Reading an antibody interface with a glutaredoxin domain

The target is a glutaredoxin domain-containing protein from Acidobacteriota: MSADEREPTTRRSDATERVPVTLYVVPGCPLCAQARAWLKQHRVSYVERDVANDFGALRTMYRLTRQPLVPVFERAGRALVRPSAQELTEFLL

The starting binder is an antibody Fv: VH: QVQLLESGGGLVQPGRSLRLSCAASGFTLSDQYMHWVRQPPGKGLEWVSGSSGSGSTTVYADSVKGRFTISRDSAKNSLHLQMNSLRVEDTALYYCAKDGFGDGFGGAGFPFFDIWGQGTMVTVSS VL: AIRMTQSPSSLSASVGDRVTITCRASQSISEKLNWYQQKPGKAPNLLIYAADLLMSGVPSRFSGSGSGTDFTLTISSLQPEDFATYYCQQGYSTPATFGGGTKVEIK

Co-folded model of the target and the binder:
Amino acid sequence: MSADEREPTTRRSDATERVPVTLYVVPGCPLCAQARAWLKQHRVSYVERDVANDFGALRTMYRLTRQPLVPVFERAGRALVRPSAQELTEFLL
Amino acid sequence: QVQLLESGGGLVQPGRSLRLSCAASGFTLSDQYMHWVRQPPGKGLEWVSGSSGSGSTTVYADSVKGRFTISRDSAKNSLHLQMNSLRVEDTALYYCAKDGFGDGFGGAGFPFFDIWGQGTMVTVSS
Amino acid sequence: AIRMTQSPSSLSASVGDRVTITCRASQSISEKLNWYQQKPGKAPNLLIYAADLLMSGVPSRFSGSGSGTDFTLTISSLQPEDFATYYCQQGYSTPATFGGGTKVEIK
Repeated sequence: MSADEREPTTRRSDATERVPVTLYVVPGCPLCAQARAWLKQHRVSYVERDVANDFGALRTMYRLTRQPLVPVFERAGRALVRPSAQELTEFLL
Repeated sequence: QVQLLESGGGLVQPGRSLRLSCAASGFTLSDQYMHWVRQPPGKGLEWVSGSSGSGSTTVYADSVKGRFTISRDSAKNSLHLQMNSLRVEDTALYYCAKDGFGDGFGGAGFPFFDIWGQGTMVTVSS
Repeated sequence: AIRMTQSPSSLSASVGDRVTITCRASQSISEKLNWYQQKPGKAPNLLIYAADLLMSGVPSRFSGSGSGTDFTLTISSLQPEDFATYYCQQGYSTPATFGGGTKVEIK
């Protein structure tokens, strides 16, 4: 049983620690490759969704950002479009 | 504000060359898949060429392959189209356009054109 | 190359009318169909991508539908600024190709 399941009264900032990160990409995207590299370097677990070939993913990204631009980082219903490294650190770490 | 501005059009004789430029402001071209799209006077739209953000992948319509070369100048934040062996059929308003996803690799993407310049006119006539 | 057949080639309509434009692909293009508006002397303006996703700032009276080979652009209540030529475009395979356009004119 994980530590996140032990105490529902934990401060709100801990509630997102186990929520997976989703990275929205298109194939062959150099900025998406940089995004992957950043996540791997910082040992952040994530799942990828290809919005050019998975229209469920494209519709989800559209609801989150209202724009088609990739890469997009999403966690717990909040999303950043093409964030800087500093923005990613504040968002995910 | 995001803007694309084409230049370099003109009147030339068949068999001659022209070089078109597209200056981008408000965004970095090397982050964006870019396209040339043309429109003959009074007619519809025809895709001409595309280039990945790095310039490492380029694609061309069959009608221009071997005659036109798409390229970039990252220092000037500009896209170019070198047009050689021009034909009367190449007469058109030439638009520079941005891919809506921003960047992608070749045919793996889904091109749609979210930002367009106002175009530069190329007339090929004897 | 994938051929895109747009119909009608032109139509006349009044302000307030519901307008429907169709686009048919020569083969399935999944949902990789886009719609553009072009006014005289201006560049095309992207309205809809991926069959039914509205670009930011596009009025909600514009809607798209379809998948596979048959696609529709609908303007639910035509406004004076909507008199323009509309183009569909497939992004499924290279080369990207456009329909022949539909000119929407004042009746």

Numbering runs sequentially along each chain, without an antibody numbering scheme. Every structure and binding outcome here comes from computation, and none has been measured.

The site on the target combines nonpolar helix residues (F55, L58, Y62) with loop residues (V26, V51, A52, P68), and offers polar partners in N53, R59 and R82. The antibody meets it mainly through heavy-chain CDR-H3 and light-chain CDR-L1 and CDR-L2. Each trial alters the template, meaning the best design so far, and is judged against it.

1. The light-chain substitution D to E at position 52 raises predicted affinity. The salt bridge with target R59 persists, and glutamate, longer by one methylene, also reaches target F55. That reach may outweigh two losses: heavy-chain F110 leaves target F55, and light-chain E31 gives up its bridge to target R59. This design becomes the template.

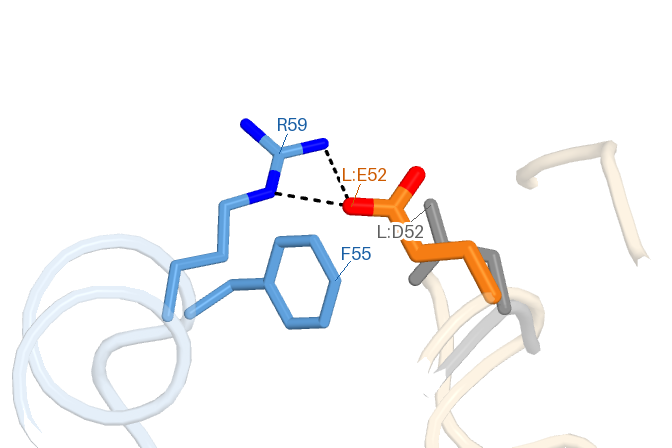
Light-chain D to E at position 52, with the old side chain gray, the new one orange, and target F55 and R59 blue. The close-ups each come from a single predicted structure, whose polar contacts are dashed; the description keeps to bonds found in a majority of the models.

2. Heavy-chain F to W at position 112, together with light-chain E to M at position 31, is predicted to bind far worse. The new residues keep their respective partners, target P68 and F55, and heavy-chain F110 even regains target F55. The contacts do not explain the drop, and neither substitution can be blamed alone.

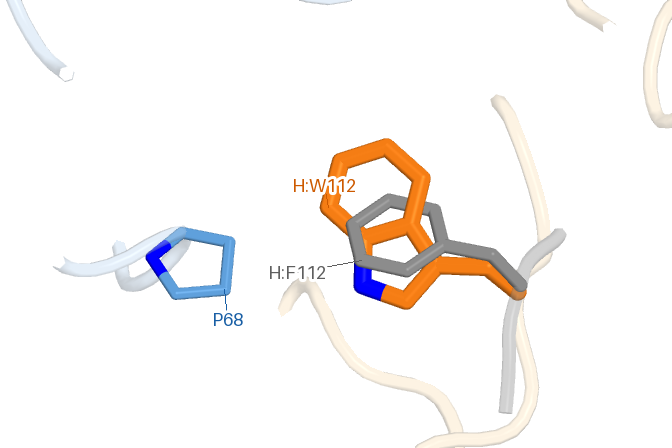
Heavy-chain F to W at position 112, beside target P68.

3. With light-chain L to I at position 53, predicted affinity is much lower. Leucine lies against target L58 and Y62, whereas the variant cannot be placed reliably. Isoleucine is similarly nonpolar but branches nearer the backbone, so shape may matter on this helix face.

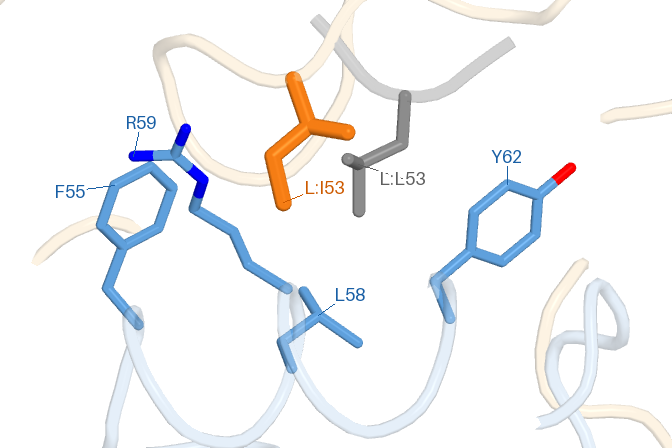
Light-chain L to I at position 53, with target F55, L58, R59 and Y62.

4. Heavy-chain F to P at position 110 is predicted to destabilize the complex greatly. Phenylalanine only grazes target A52 and L58, and proline makes no consistent contact. Heavy-chain F101 also loses target A52, which suggests that the substitution disturbs CDR-H3 more widely.

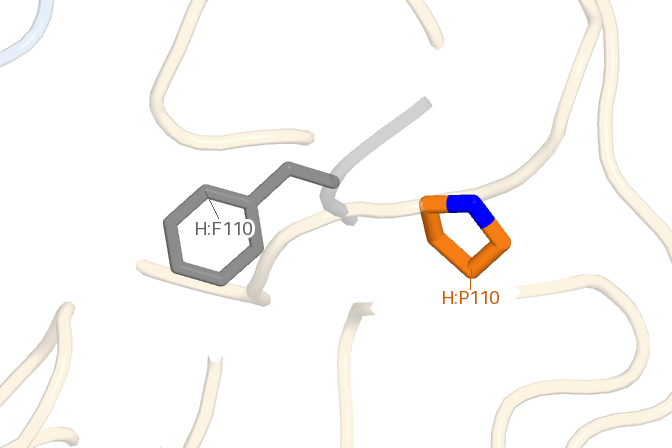
Heavy-chain F to P at position 110, with the old binder laid onto the new pose and no target residue near enough to draw.

5. Heavy-chain F to Y at position 101 is far inferior by the score. Phenylalanine nestles among target V26, V51, A52, L58 and P68, and its backbone hydrogen-bonds to that of target V70. Tyrosine loses target V26, A52 and the hydrogen bond. Its hydroxyl is probably hard to accommodate in this nonpolar pocket.

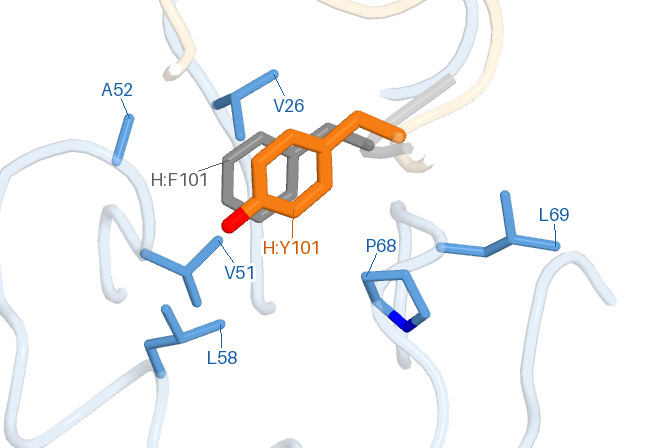
Heavy-chain F to Y at position 101, among target V26, V51, A52, L58, P68 and L69.

6. Heavy-chain D to G at position 103 is predicted to stabilize the complex. Aspartate rests against target P30, while glycine merely brushes target V26, C29 and R82. Elsewhere, light-chain M55 gains contact with target P68. Removing a charge from beside a nonpolar ring, or freeing the CDR-H3 backbone, may let the interface settle. The substitution joins the template.

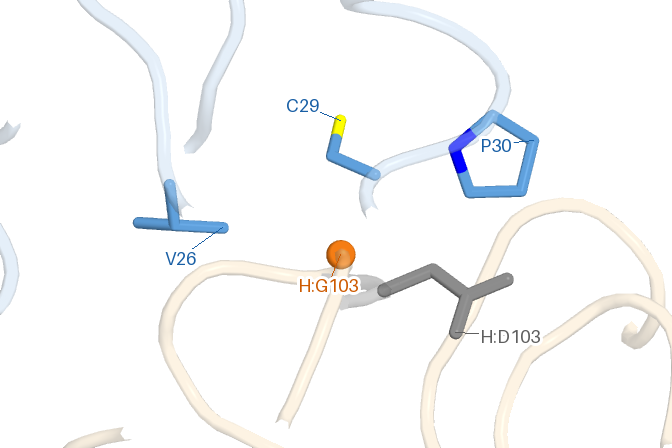
Heavy-chain D to G at position 103, with target V26, C29 and P30.

7. Pairing heavy-chain G to R at position 53 with light-chain A to G at position 50 gives much lower predicted affinity. In CDR-H2, where glycine hardly reaches target P30, arginine contacts target C29 and P30 and hydrogen-bonds to the target G28 backbone. However, light-chain position 50 loses its faint touch on target L58, heavy-chain D31 leaves target L31, and light-chain Y49 leaves target Y62. The new contacts may come at the expense of existing ones, though the two substitutions cannot be separated.

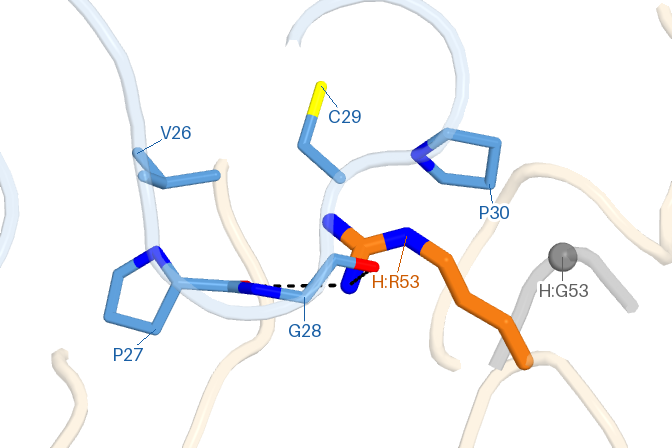
Heavy-chain G to R at position 53, along target V26 through P30.

8. Heavy-chain G to L at position 100 is predicted to bind much worse. Leucine turns glancing contacts with target P68 and L69 into real packing, and heavy-chain Y33 gains target G28. These gains do not account for the result. Perhaps CDR-H3 needs a backbone shape here that glycine adopts more easily.

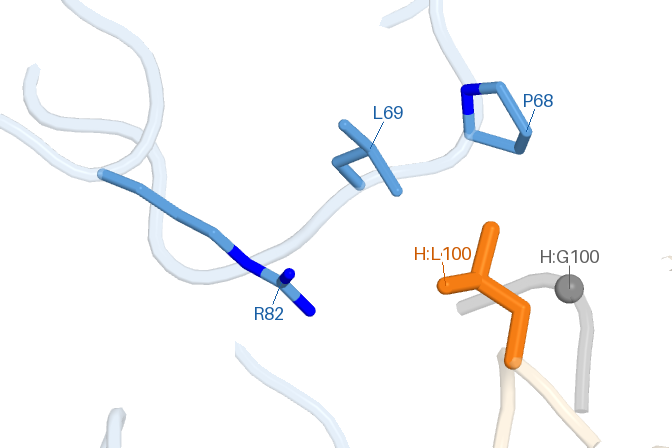
Heavy-chain G to L at position 100, with target P68, L69 and R82.

9. Combining heavy-chain F to I at position 101 with light-chain Y to G at position 49 is far inferior by the score. In the template, the phenylalanine fills its pocket and the framework tyrosine covers target L58, Y62 and P68. Without both rings, the modelled arrangement is uncertain. Lost nonpolar packing is a plausible cause, but each substitution's share is unknown.

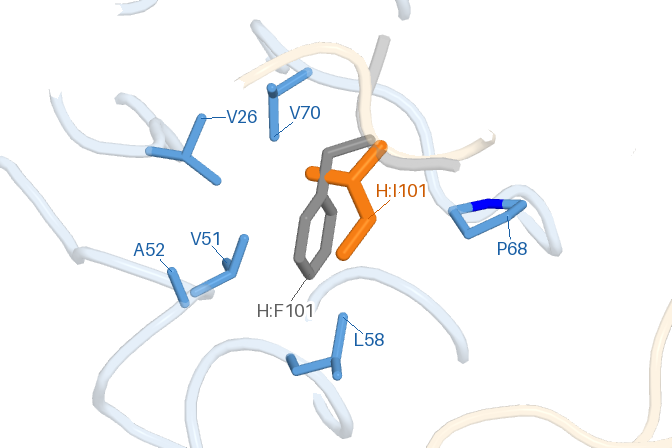
Heavy-chain F to I at position 101, with target V26, V51, A52, L58, P68 and V70.

10. After heavy-chain F to L at position 110, predicted affinity is far lower. In the current template, phenylalanine sits against target A52. Leucine only skims target A52 and L58, and light-chain Y49 loses target Y62. Since proline also fares badly, the aromatic ring may help brace the surrounding interface.

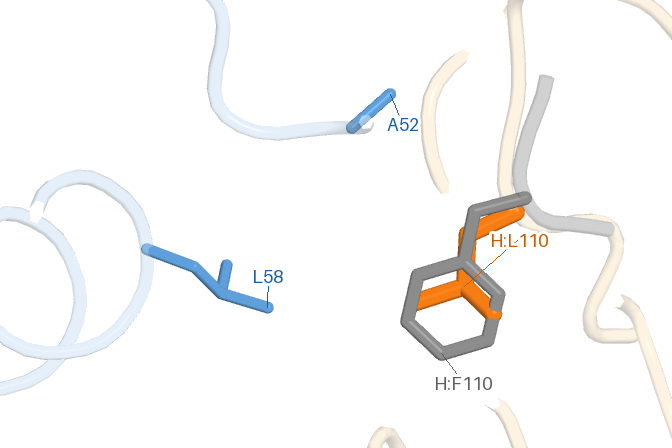
Heavy-chain F to L at position 110, near target A52 and L58.

11. Heavy-chain F to L at position 101 is predicted to bind worse. Leucine retains target V26 and P68 but loses target V51, A52, L58 and the backbone bond to V70. The penalty is milder than for tyrosine, suggesting that underfilling this pocket costs less than adding a hydroxyl.

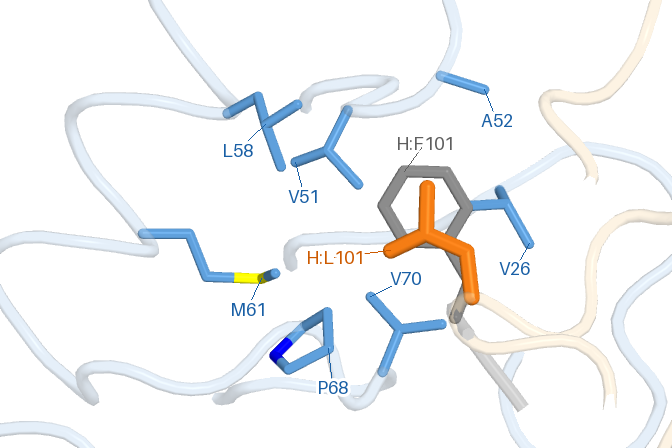
Heavy-chain F to L at position 101, with target V26, V51, A52, L58, M61, P68 and V70.

12. Heavy-chain F to Y at position 101, now on the template carrying heavy-chain G103, is again predicted to destabilize the complex greatly. This time tyrosine keeps target V26, V51, L58 and the bond to V70, but loses target A52 and P68. A broken hydrogen bond therefore cannot explain both tyrosine results, while a poorly fitting hydroxyl could.

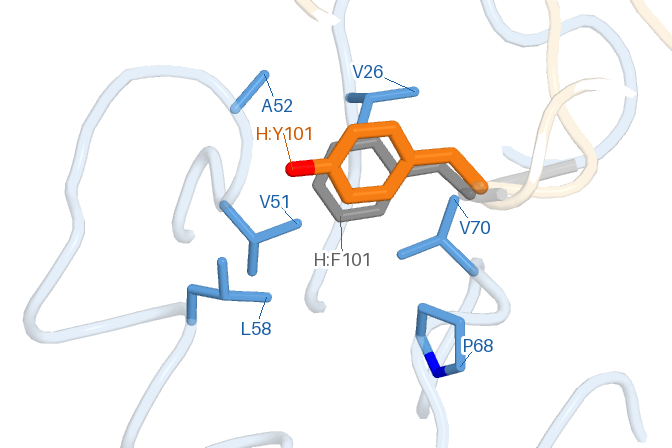
Heavy-chain F to Y at position 101, with target V26, V51, A52, L58, P68 and V70.

13. Light-chain K to W at position 32 lowers predicted affinity sharply. This CDR-L1 lysine hydrogen-bonds to target N53 and the backbone of target A52. The variant yields no trustworthy placement, but a bulky indole presumably cannot stand in for a slender, flexible donor.

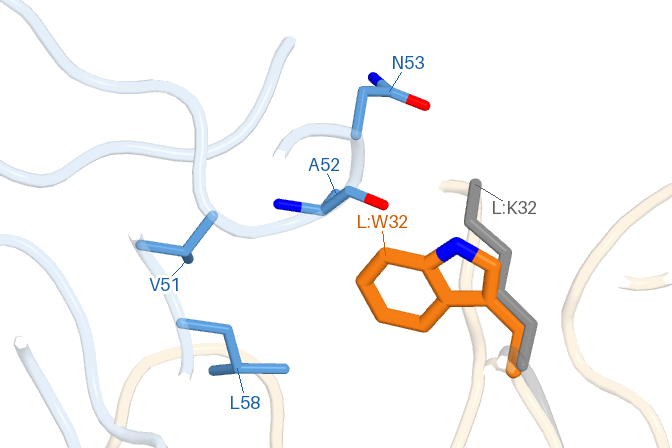
Light-chain K to W at position 32, with the variant laid onto the earlier design's pose beside target V51, A52, N53 and L58.

14. Light-chain L to E at position 53 is predicted to bind far worse. The variant's geometry is too uncertain to read, although a carboxylate would be a poor partner for target L58 and Y62. Because isoleucine also scores badly, the common cause is more likely the loss of leucine's fit than charge alone.

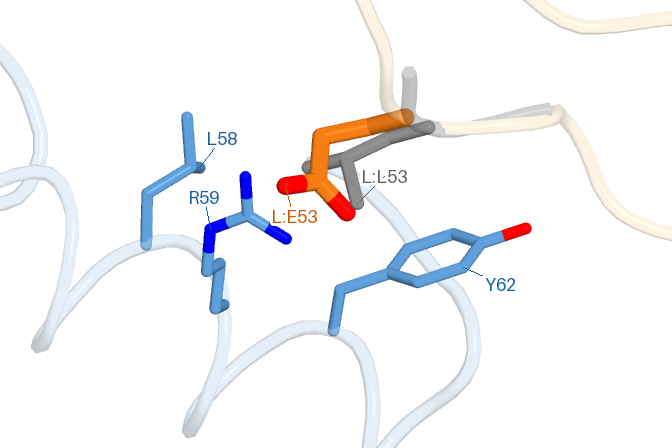
Light-chain L to E at position 53, with target L58, R59 and Y62.

15. Heavy-chain D to Y at position 31 is inferior by the score. Both residues lean on target L31 from CDR-H1, so the larger ring finds no new partner. Meanwhile light-chain M55 loses target P68, possibly reflecting a small shift of the whole antibody.

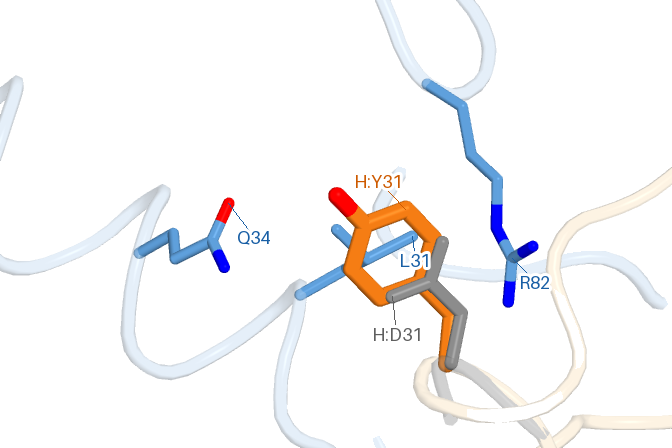
Heavy-chain D to Y at position 31, with target L31, Q34 and R82.

16. Heavy-chain A to H at position 108, together with light-chain E to K at position 31, gives higher predicted affinity. Histidine preserves the backbone hydrogen bond to target N53, and lysine preserves contact with target F55. Yet the lysine brings a positive charge near target R59, and light-chain K32 loses its bond to the target A52 backbone. The contacts leave the gain unexplained, and neither substitution can claim it alone. Both enter the template.

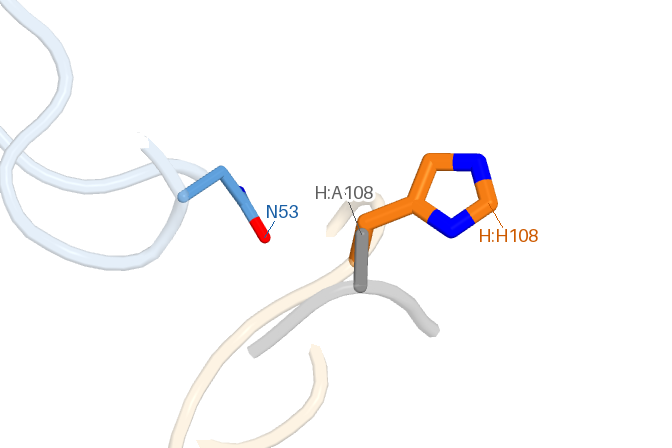
Heavy-chain A to H at position 108, beside target N53.

The best design overall is the one from trial 16: VH: QVQLLESGGGLVQPGRSLRLSCAASGFTLSDQYMHWVRQPPGKGLEWVSGSSGSGSTTVYADSVKGRFTISRDSAKNSLHLQMNSLRVEDTALYYCAKDGFGGGFGGHGFPFFDIWGQGTMVTVSS VL: AIRMTQSPSSLSASVGDRVTITCRASQSISKKLNWYQQKPGKAPNLLIYAAELLMSGVPSRFSGSGSGTDFTLTISSLQPEDFATYYCQQGYSTPATFGGGTKVEIK

It carries heavy-chain G103 and H108 with light-chain K31 and E52. It is predicted to bind far better than the starting antibody, and its interface is modelled with confidence.

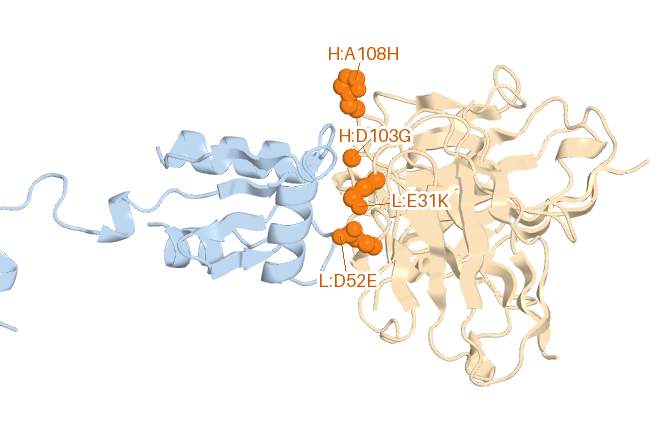
The whole final complex, with the target pale blue, the binder pale orange, and side chains that differ from the start as orange spheres.

For this target, the predictions favor a closely fitted nonpolar core. Heavy-chain position 101 prefers phenylalanine among target V26, V51, L58 and P68. Heavy-chain position 110 prefers phenylalanine beside target A52 and F55, and light-chain position 53 prefers leucine against target L58 and Y62. Heavy-chain F112 and light-chain Y49 and M55 also cover target P68, though no trial tests them singly.

Around that core, the predictions favor a flexible donor at light-chain K32 for target N53, the longer acid at light-chain E52 for target R59, and glycine at heavy-chain positions 100 and 103. Heavy-chain H108 and light-chain K31 are supported only as a pair. They disfavor adding a hydroxyl or charge to the core, shrinking or rebranching its side chains, and placing bulky residues at heavy-chain positions 31 and 100 or light-chain position 32.